Nanobody substitutions at the surface of a Synechococcus MliC family protein

The starting design is a nanobody (VHH) modelled against the strands and adjoining loops of an MliC family protein from an unclassified Synechococcus. All structures and effects on binding described here are computed predictions, not measurements.

Target sequence: MAASLKGRIPLTEAAPLRVELREQAHYRCRGGGEVRASYYSLNDDSLAFVRLILPGGSRQTLPNIVSGSGARYSDDASMVWWVKGDGAFAQTRGSDGSWETSLEDCRLKRP

Starting nanobody: EVQLVESGGGVVQPGGSLRLSCAASGSIYNISIMAWYRQAPGKQRELVALIVGESATASADSVKGRFTISRVNAKDTVYLQMNSLRPEDTALYYCYMTEPTPTAFLDYWGQGTLVTVSS

Here is the predicted structure of the unmutated complex.
Amino acid sequence: MAASLKGRIPLTEAAPLRVELREQAHYRCRGGGEVRASYYSLNDDSLAFVRLILPGGSRQTLPNIVSGSGARYSDDASMVWWVKGDGAFAQTRGSDGSWETSLEDCRLKRP
Amino acid sequence: EVQLVESGGGVVQPGGSLRLSCAASGSIYNISIMAWYRQAPGKQRELVALIVGESATASADSVKGRFTISRVNAKDTVYLQMNSLRPEDTALYYCYMTEPTPTAFLDYWGQGTLVTVSS
């Protein structure tokens, strides 16, 4: 909200658009796998996305998409990362093209 | 070895249009972010437009409504359609892409294509 108003008022200077790191989180999932997530948004809040380091070390970047509950991040092709409260789960595309849960019951680790 | 190749820059009058394009020369398995930045003489490089994934986009207020970023589905090509150009849009425009790999987020930058808006 506030970021979208910046560009509509003074004509002499607009704030440069920047990608900002908002939060880093560390999750432990059922079975012991760990996920490190870095949540980003633009300084005008027009776009948000997450960078994930998954168990085994593979990495993903997923844009935020509209959801009715919690925060959902997906490329709509390979992976979904879904966050609600302190919990999260991941789905990936299986060999038959269906979505399969790949990380269950991921819980936020507190410092 | 990946190289980003930009094209479409040039000299144009105010009110004119240009379309910048950028393609990766090698195979990039999964480009997660593509962007255009610009740098005018004596100024810091600034983000102009960004696309995350296939279709999630944002652009700077200074170009909103005039510039549109897009990508070719299933390819390593990004465009910047630039309409209603103004002298203050004069800059070197850089393509940026990032690729997640098992060990790192790799960043790729083009060498830039010059856009000059003048009468």

Residues are numbered sequentially along each chain, not by an antibody scheme. In the binder's CDR1, Ser32 and Ile33 meet target Thr61, and Ile33 also touches target Phe49. In CDR2, Leu50, Val52, Ala56 and Ala58 cover a hydrophobic patch made of target Leu42, Leu47, Phe49 and Pro63. CDR3 runs alongside target Arg59 and reaches Arg51. The framework rests against target Leu17, while its Lys64 forms a salt bridge with target Asp44.

1. What is the effect of leucine in place of the binder's Ser32, with tyrosine in place of Pro102? Prediction: This mutant is a far poorer predicted binder. Leu32 lies against target Gln60 and Thr61 but cannot make serine's hydrogen bond to Thr61. Position 102 loses its backbone hydrogen bond to target Arg59 and finds no stable partner. Either substitution could be responsible, and the starting design remains the current lead.

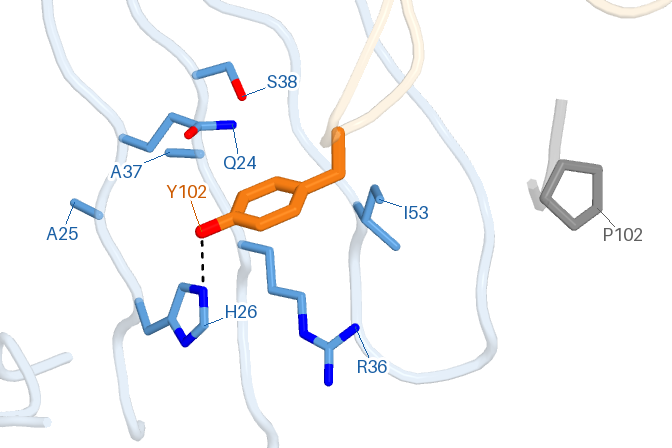
Tyrosine (orange) in place of Pro102 (gray), with the old binder overlaid on the new pose and target residues including His26, Arg36 and Ile53 in blue. These views use one predicted model apiece and draw its polar contacts as dashes; the text goes by what most predictions agree on, which may be fewer bonds.

2. What about alanine in place of Thr103, with tryptophan in place of Phe105? Prediction: The pair is predicted to strengthen binding and is carried forward. Ala103 keeps the backbone hydrogen bond to target Arg59. Trp105 lies against target Arg51 and Arg59, as phenylalanine did, and also reaches Gln60. A broad indole ring suits arginine's long, flat-tipped side chain and may explain the gain, though this mutant does not separate the substitutions.

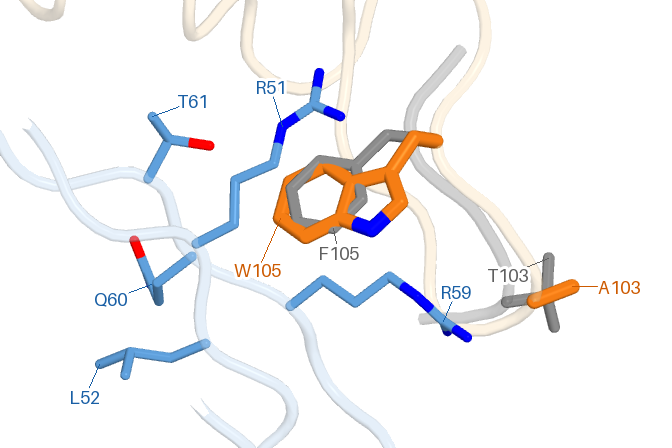
Tryptophan in place of Phe105 and alanine in place of Thr103, beside target Arg51, Arg59 and Gln60.

3. How does threonine in place of Ser32 fare? Prediction: Predicted binding is essentially unchanged, and the current lead keeps serine. Both side chains touch target Thr61 and hydrogen bond to it, so the extra methyl group appears to add little.

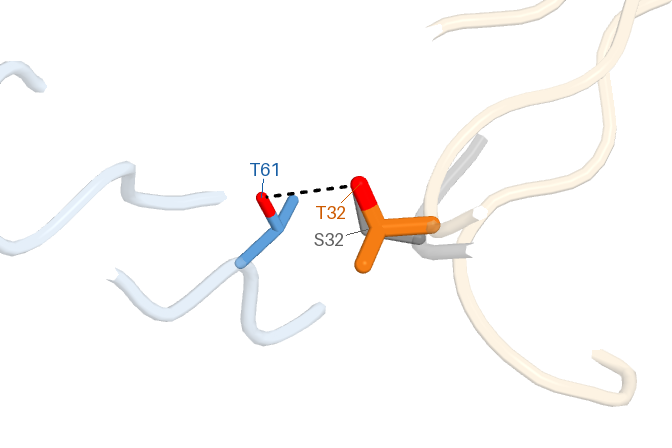
Threonine in place of Ser32, next to target Thr61.

4. What happens with proline in place of Leu50, arginine in place of Ser59 and valine in place of Thr101? Prediction: Predicted binding is sharply reduced, and none is kept. In the current lead, Leu50 contacts target Leu42, Ser59 grazes target Leu17 and Asp44, and Thr101 makes a backbone hydrogen bond to target Arg59. The mutant cannot be placed reliably, so its contacts are unknown. Proline, which lacks a backbone NH, might distort the start of CDR2, but the other substitutions could also contribute.

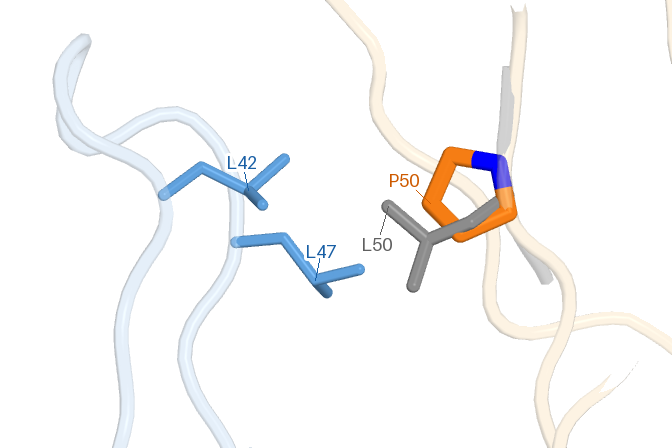
Proline in place of Leu50, overlaid on the earlier design's pose near target Leu42 and Leu47.

5. What does valine in place of Ala103 do? Prediction: It leaves predicted binding about the same, so alanine stays. The backbone hydrogen bond to target Arg59 persists, and the branched side chain gains no contact. This position seems to work mainly through its backbone.

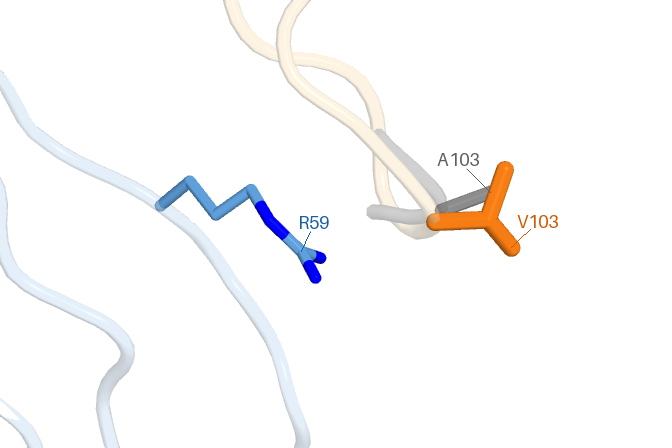
Valine in place of Ala103, beside target Arg59.

6. How does the design respond to phenylalanine in place of Leu50 and isoleucine in place of Ala56? Prediction: The pair is predicted to weaken binding severely and is dropped. Leu50 and Ala56 sit against target Leu42 and Pro63 respectively, whereas the mutant has no dependable modelled position. Both replacements are hydrophobic but bulkier, which suggests that space is limited at one or both sites.

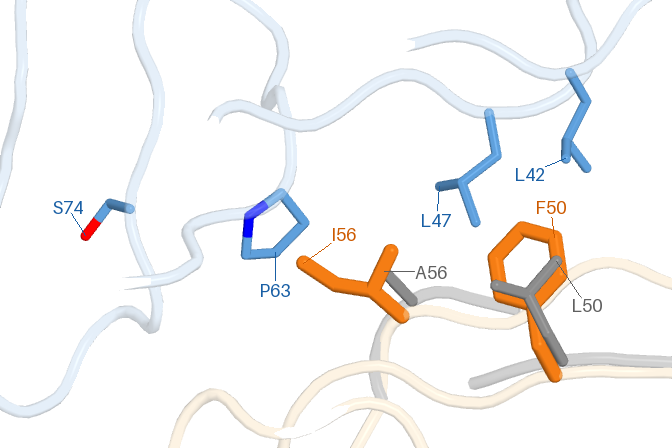
Phenylalanine in place of Leu50 and isoleucine in place of Ala56, overlaid on the earlier pose near target Leu42, Leu47 and Pro63.

7. What follows from glycine in place of Ser32, phenylalanine in place of Ile33 and valine in place of Trp105? Prediction: This mutant is a poorer predicted binder, and the current lead stands. Gly32 loses the hydrogen bond to target Thr61, and Phe33 keeps target Phe49 but leaves Thr61. Val105 only brushes target Arg51, where tryptophan covered Arg51, Arg59 and Gln60. Binder Pro102 and Ala103 also lose their backbone bonds to target Arg59, and Val52 parts from target Leu47. The smaller residue at 105 may loosen CDR3, although the cause is not isolated.

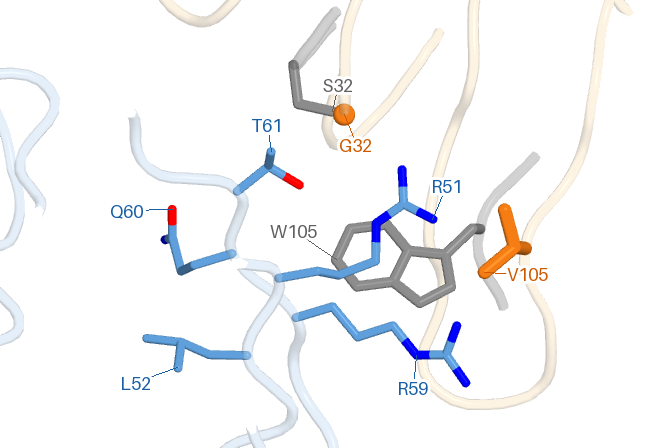
Valine in place of Trp105 and glycine in place of Ser32, with target Arg51, Arg59 and Thr61.

8. What does phenylalanine in place of Ile33 do alone? Prediction: Predicted binding is improved, and this mutant becomes the current lead. Isoleucine touched target Phe49 and Thr61, while phenylalanine keeps only Phe49. Binder Ser32 also loses its hydrogen bond and packing with target Thr61. These losses do not explain a gain, though pairing aromatic rings may give a better fit. The setback in mutant 7 therefore probably involves its other substitutions.

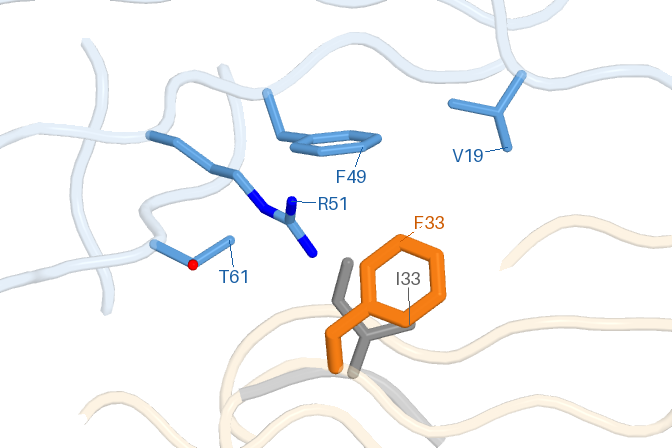
Phenylalanine in place of Ile33, among target Val19, Phe49, Arg51 and Thr61.

9. What is the effect of glycine in place of Ser32, glutamate in place of Thr98 and leucine in place of Pro102? Prediction: Together they are predicted to strengthen binding, and all three join the current lead. Glu98 replaces a hydrogen bond to target Arg51 with a salt bridge. Leu102 keeps the backbone bond to target Arg59 and adds packing against Gly57 and Ser58. Position 32 still only skims target Thr61, while binder Phe33 now reaches target Val19. Charge pairing and extra packing are both plausible contributors, but no single substitution can take the credit.

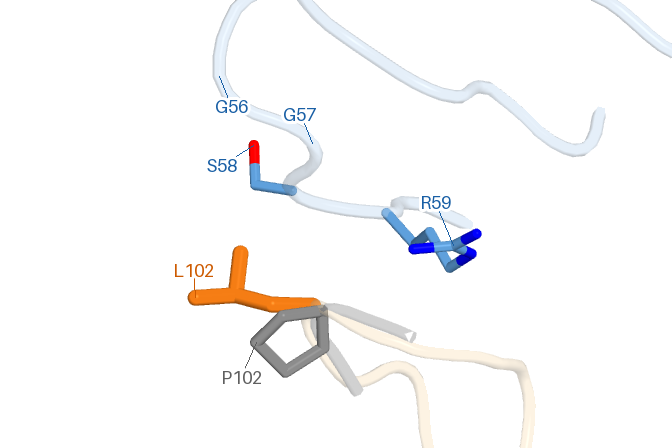
Leucine in place of Pro102, alongside target Gly56, Gly57, Ser58 and Arg59.

10. How does leucine in place of Phe33 compare? Prediction: The mutant is about as good a predicted binder, and phenylalanine stays. Leucine holds on to target Phe49 and trades Val19 for Thr61. In this setting, a hydrophobic side chain apparently need not be aromatic to serve here.

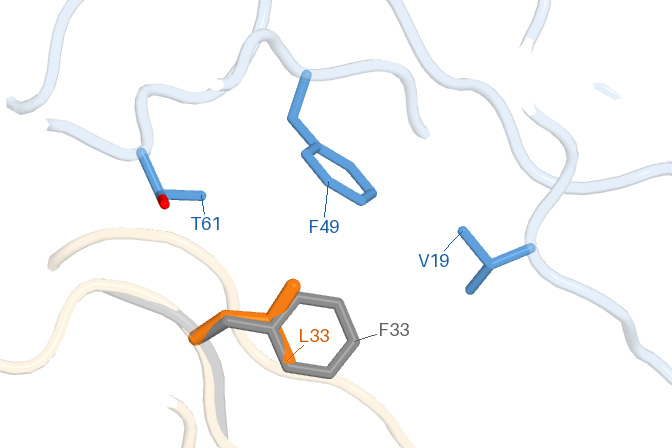
Leucine in place of Phe33, with target Val19, Phe49 and Thr61.

11. What about arginine in place of Leu102? Prediction: Predicted binding hardly moves, so leucine is retained. Arginine preserves the contact with target Ser58 and the backbone bond to Arg59, exchanging packing on target Gly57 for a hydrogen bond to the Gly56 backbone. The exchange seems even, suggesting that this site accepts quite different chemistries.

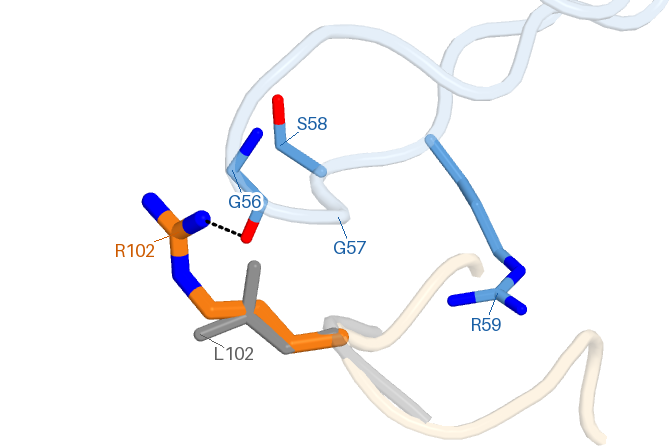
Arginine in place of Leu102, along target Gly56 through Arg59.

12. What happens with serine in place of Ala103? Prediction: No real change in binding is expected, and the current lead keeps alanine. Serine makes the same backbone hydrogen bond to target Arg59, with no new contact from its hydroxyl. Like valine, it points to a backbone role for this position.

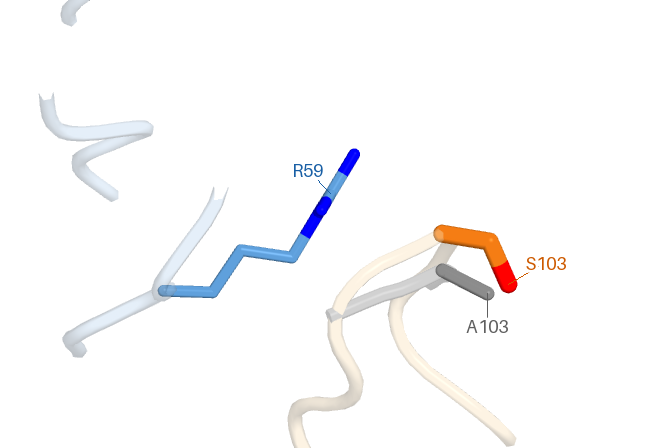
Serine in place of Ala103, next to target Arg59.

13. What does tyrosine in place of Glu98 do? Prediction: It is predicted to weaken binding greatly, so glutamate stays. Tyrosine lies against target Arg51 and hydrogen bonds to it, but the salt bridge is gone. Binder Leu102 leaves target Ser58, and Ala103 loses its backbone bond to target Arg59, although binder Asn30 gains a hydrogen bond to that residue's backbone. The missing charge probably matters, and the bulky ring may also displace CDR3.

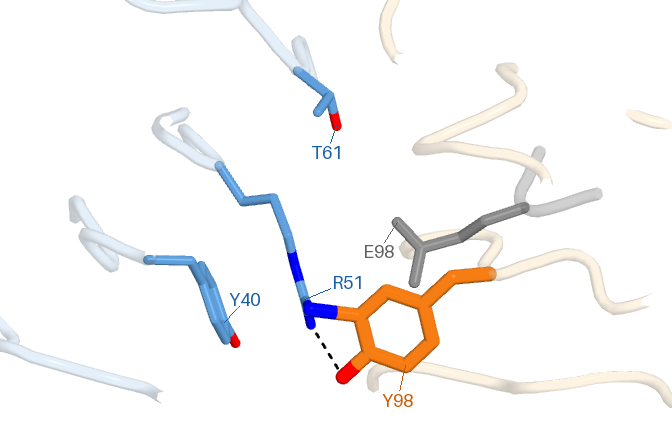
Tyrosine in place of Glu98, near target Tyr40, Arg51 and Thr61.

14. How does glutamine in place of Pro100, with tyrosine in place of Trp105, fare? Prediction: The result is a much poorer predicted binder, and neither is kept. Gln100 stays against target Arg59 and adds a hydrogen bond to Thr61. In the current lead, Trp105 spans target Arg51, Leu52, Ile53 and Arg59 and hydrogen bonds to Thr61. Tyrosine keeps the arginines and bonds to the target Leu52 backbone, but loses Ile53 and Thr61. Binder Asn30 gains a bond to the target Arg59 backbone, while Phe33 loses target Val19 and Val52 loses target Leu47. The smaller ring, the loss of proline's rigidity or both may be responsible.

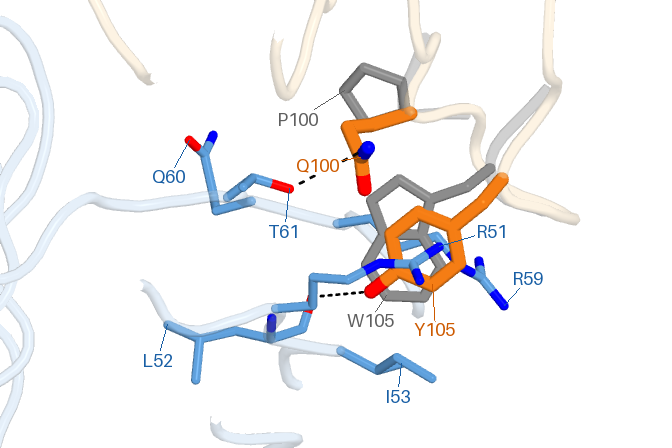
Tyrosine in place of Trp105 and glutamine in place of Pro100, with target Arg51, Leu52, Ile53, Arg59 and Thr61.

15. What is the effect of leucine in place of Val52? Prediction: Predicted binding is reduced, and valine remains. Both residues touch target Leu47, Phe49 and Pro63, so the contacts do not explain the difference. The shorter, beta-branched valine may simply fit better.

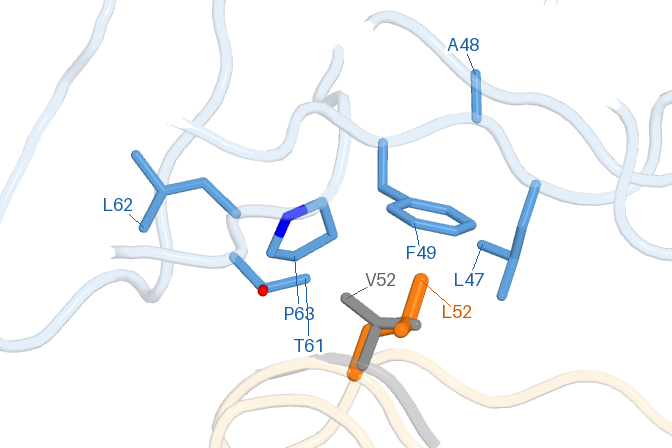
Leucine in place of binder Val52, near target Leu47, Phe49 and Pro63.

16. What follows from glutamate in place of Leu50, arginine in place of Gly53 and asparagine in place of Thr101? Prediction: The combination is predicted to weaken binding drastically and is set aside. In the current lead, Leu50 meets target Leu42 and Leu47, Gly53 lightly touches target Pro63, and Thr101 makes a backbone bond to target Arg59. The mutant's placement is too uncertain to read contacts from. Burying a charge among leucines would probably be costly, but the other substitutions cannot be cleared.

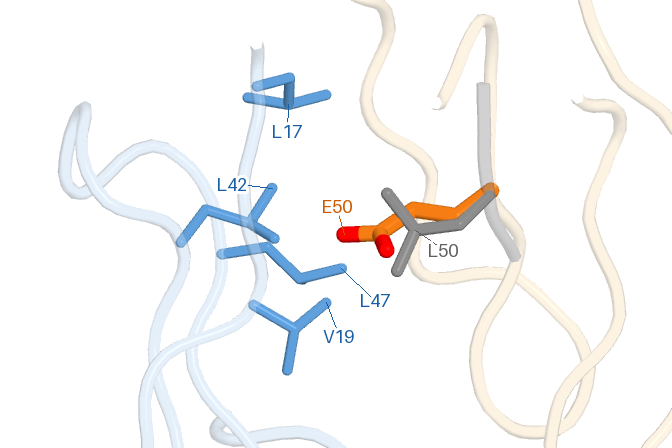
Glutamate in place of Leu50, overlaid on the earlier pose near target Leu17, Val19, Leu42 and Leu47.

17. What about glutamine in place of Trp105? Prediction: Predicted binding is greatly reduced, so tryptophan stays. Glutamine scarcely reaches target Arg51 and Arg59 and loses the contacts with Leu52, Ile53 and Thr61. Elsewhere, binder Phe33 leaves target Val19, Val52 leaves target Leu47, and Thr101 loses its backbone bond to target Arg59. This lone substitution suggests that the broad indole helps seat the whole interface in a way that a flexible amide cannot.

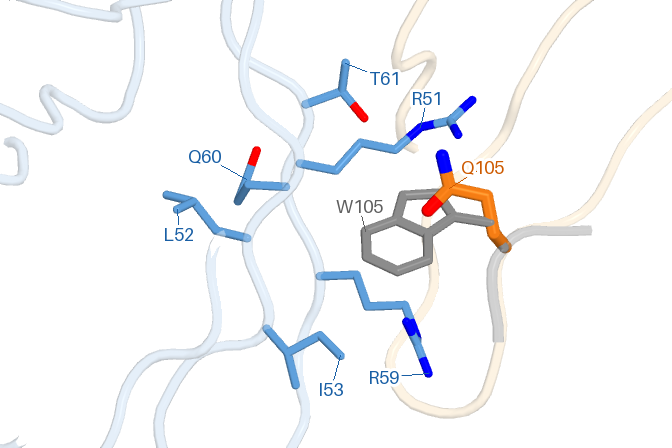
Glutamine in place of Trp105, with target Arg51, Leu52, Ile53, Arg59 and Thr61.

The best design overall is mutant 9, a far better predicted binder than the start, with a confidently modelled interface. It carries Gly32, Phe33, Glu98, Leu102, Ala103 and Trp105.

Final nanobody: EVQLVESGGGVVQPGGSLRLSCAASGSIYNIGFMAWYRQAPGKQRELVALIVGESATASADSVKGRFTISRVNAKDTVYLQMNSLRPEDTALYYCYMEEPTLAAWLDYWGQGTLVTVSS

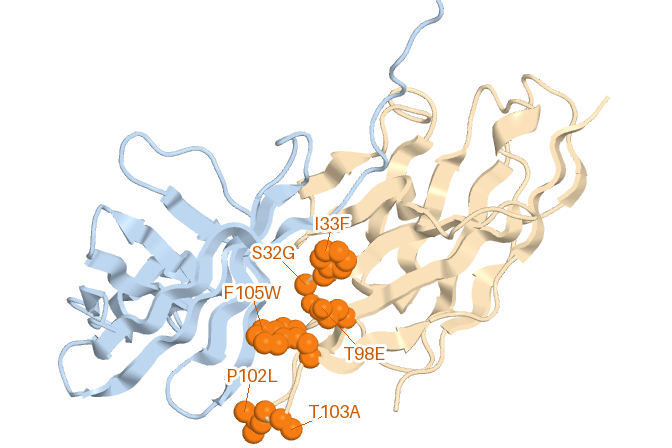
The final complex, with the target in pale blue, the binder in pale orange and side chains that differ from the start as orange spheres.

Against this target, the predictions favor tryptophan at binder position 105, spread across target Arg51, Ile53 and Arg59, and glutamate at 98 to pair with target Arg51. They also favor a CDR3 whose residues 101 to 103 make backbone hydrogen bonds to target Arg59. There is latitude in that stretch, with leucine or arginine serving at 102, and alanine, valine or serine at 103. Position 33 does well with phenylalanine or leucine against target Phe49, while the hydrogen bond from position 32 appears dispensable.

Over the target's hydrophobic patch, the predictions favor keeping the binder's Leu50, Val52 and Ala56. Even leucine at 52 is unfavorable, and every mutant that alters Leu50 fares much worse, though each has other substitutions too. The changes to avoid are a smaller side chain at 105, a bulky neutral one at 98, and probably added bulk, charge or proline where CDR2 meets that patch.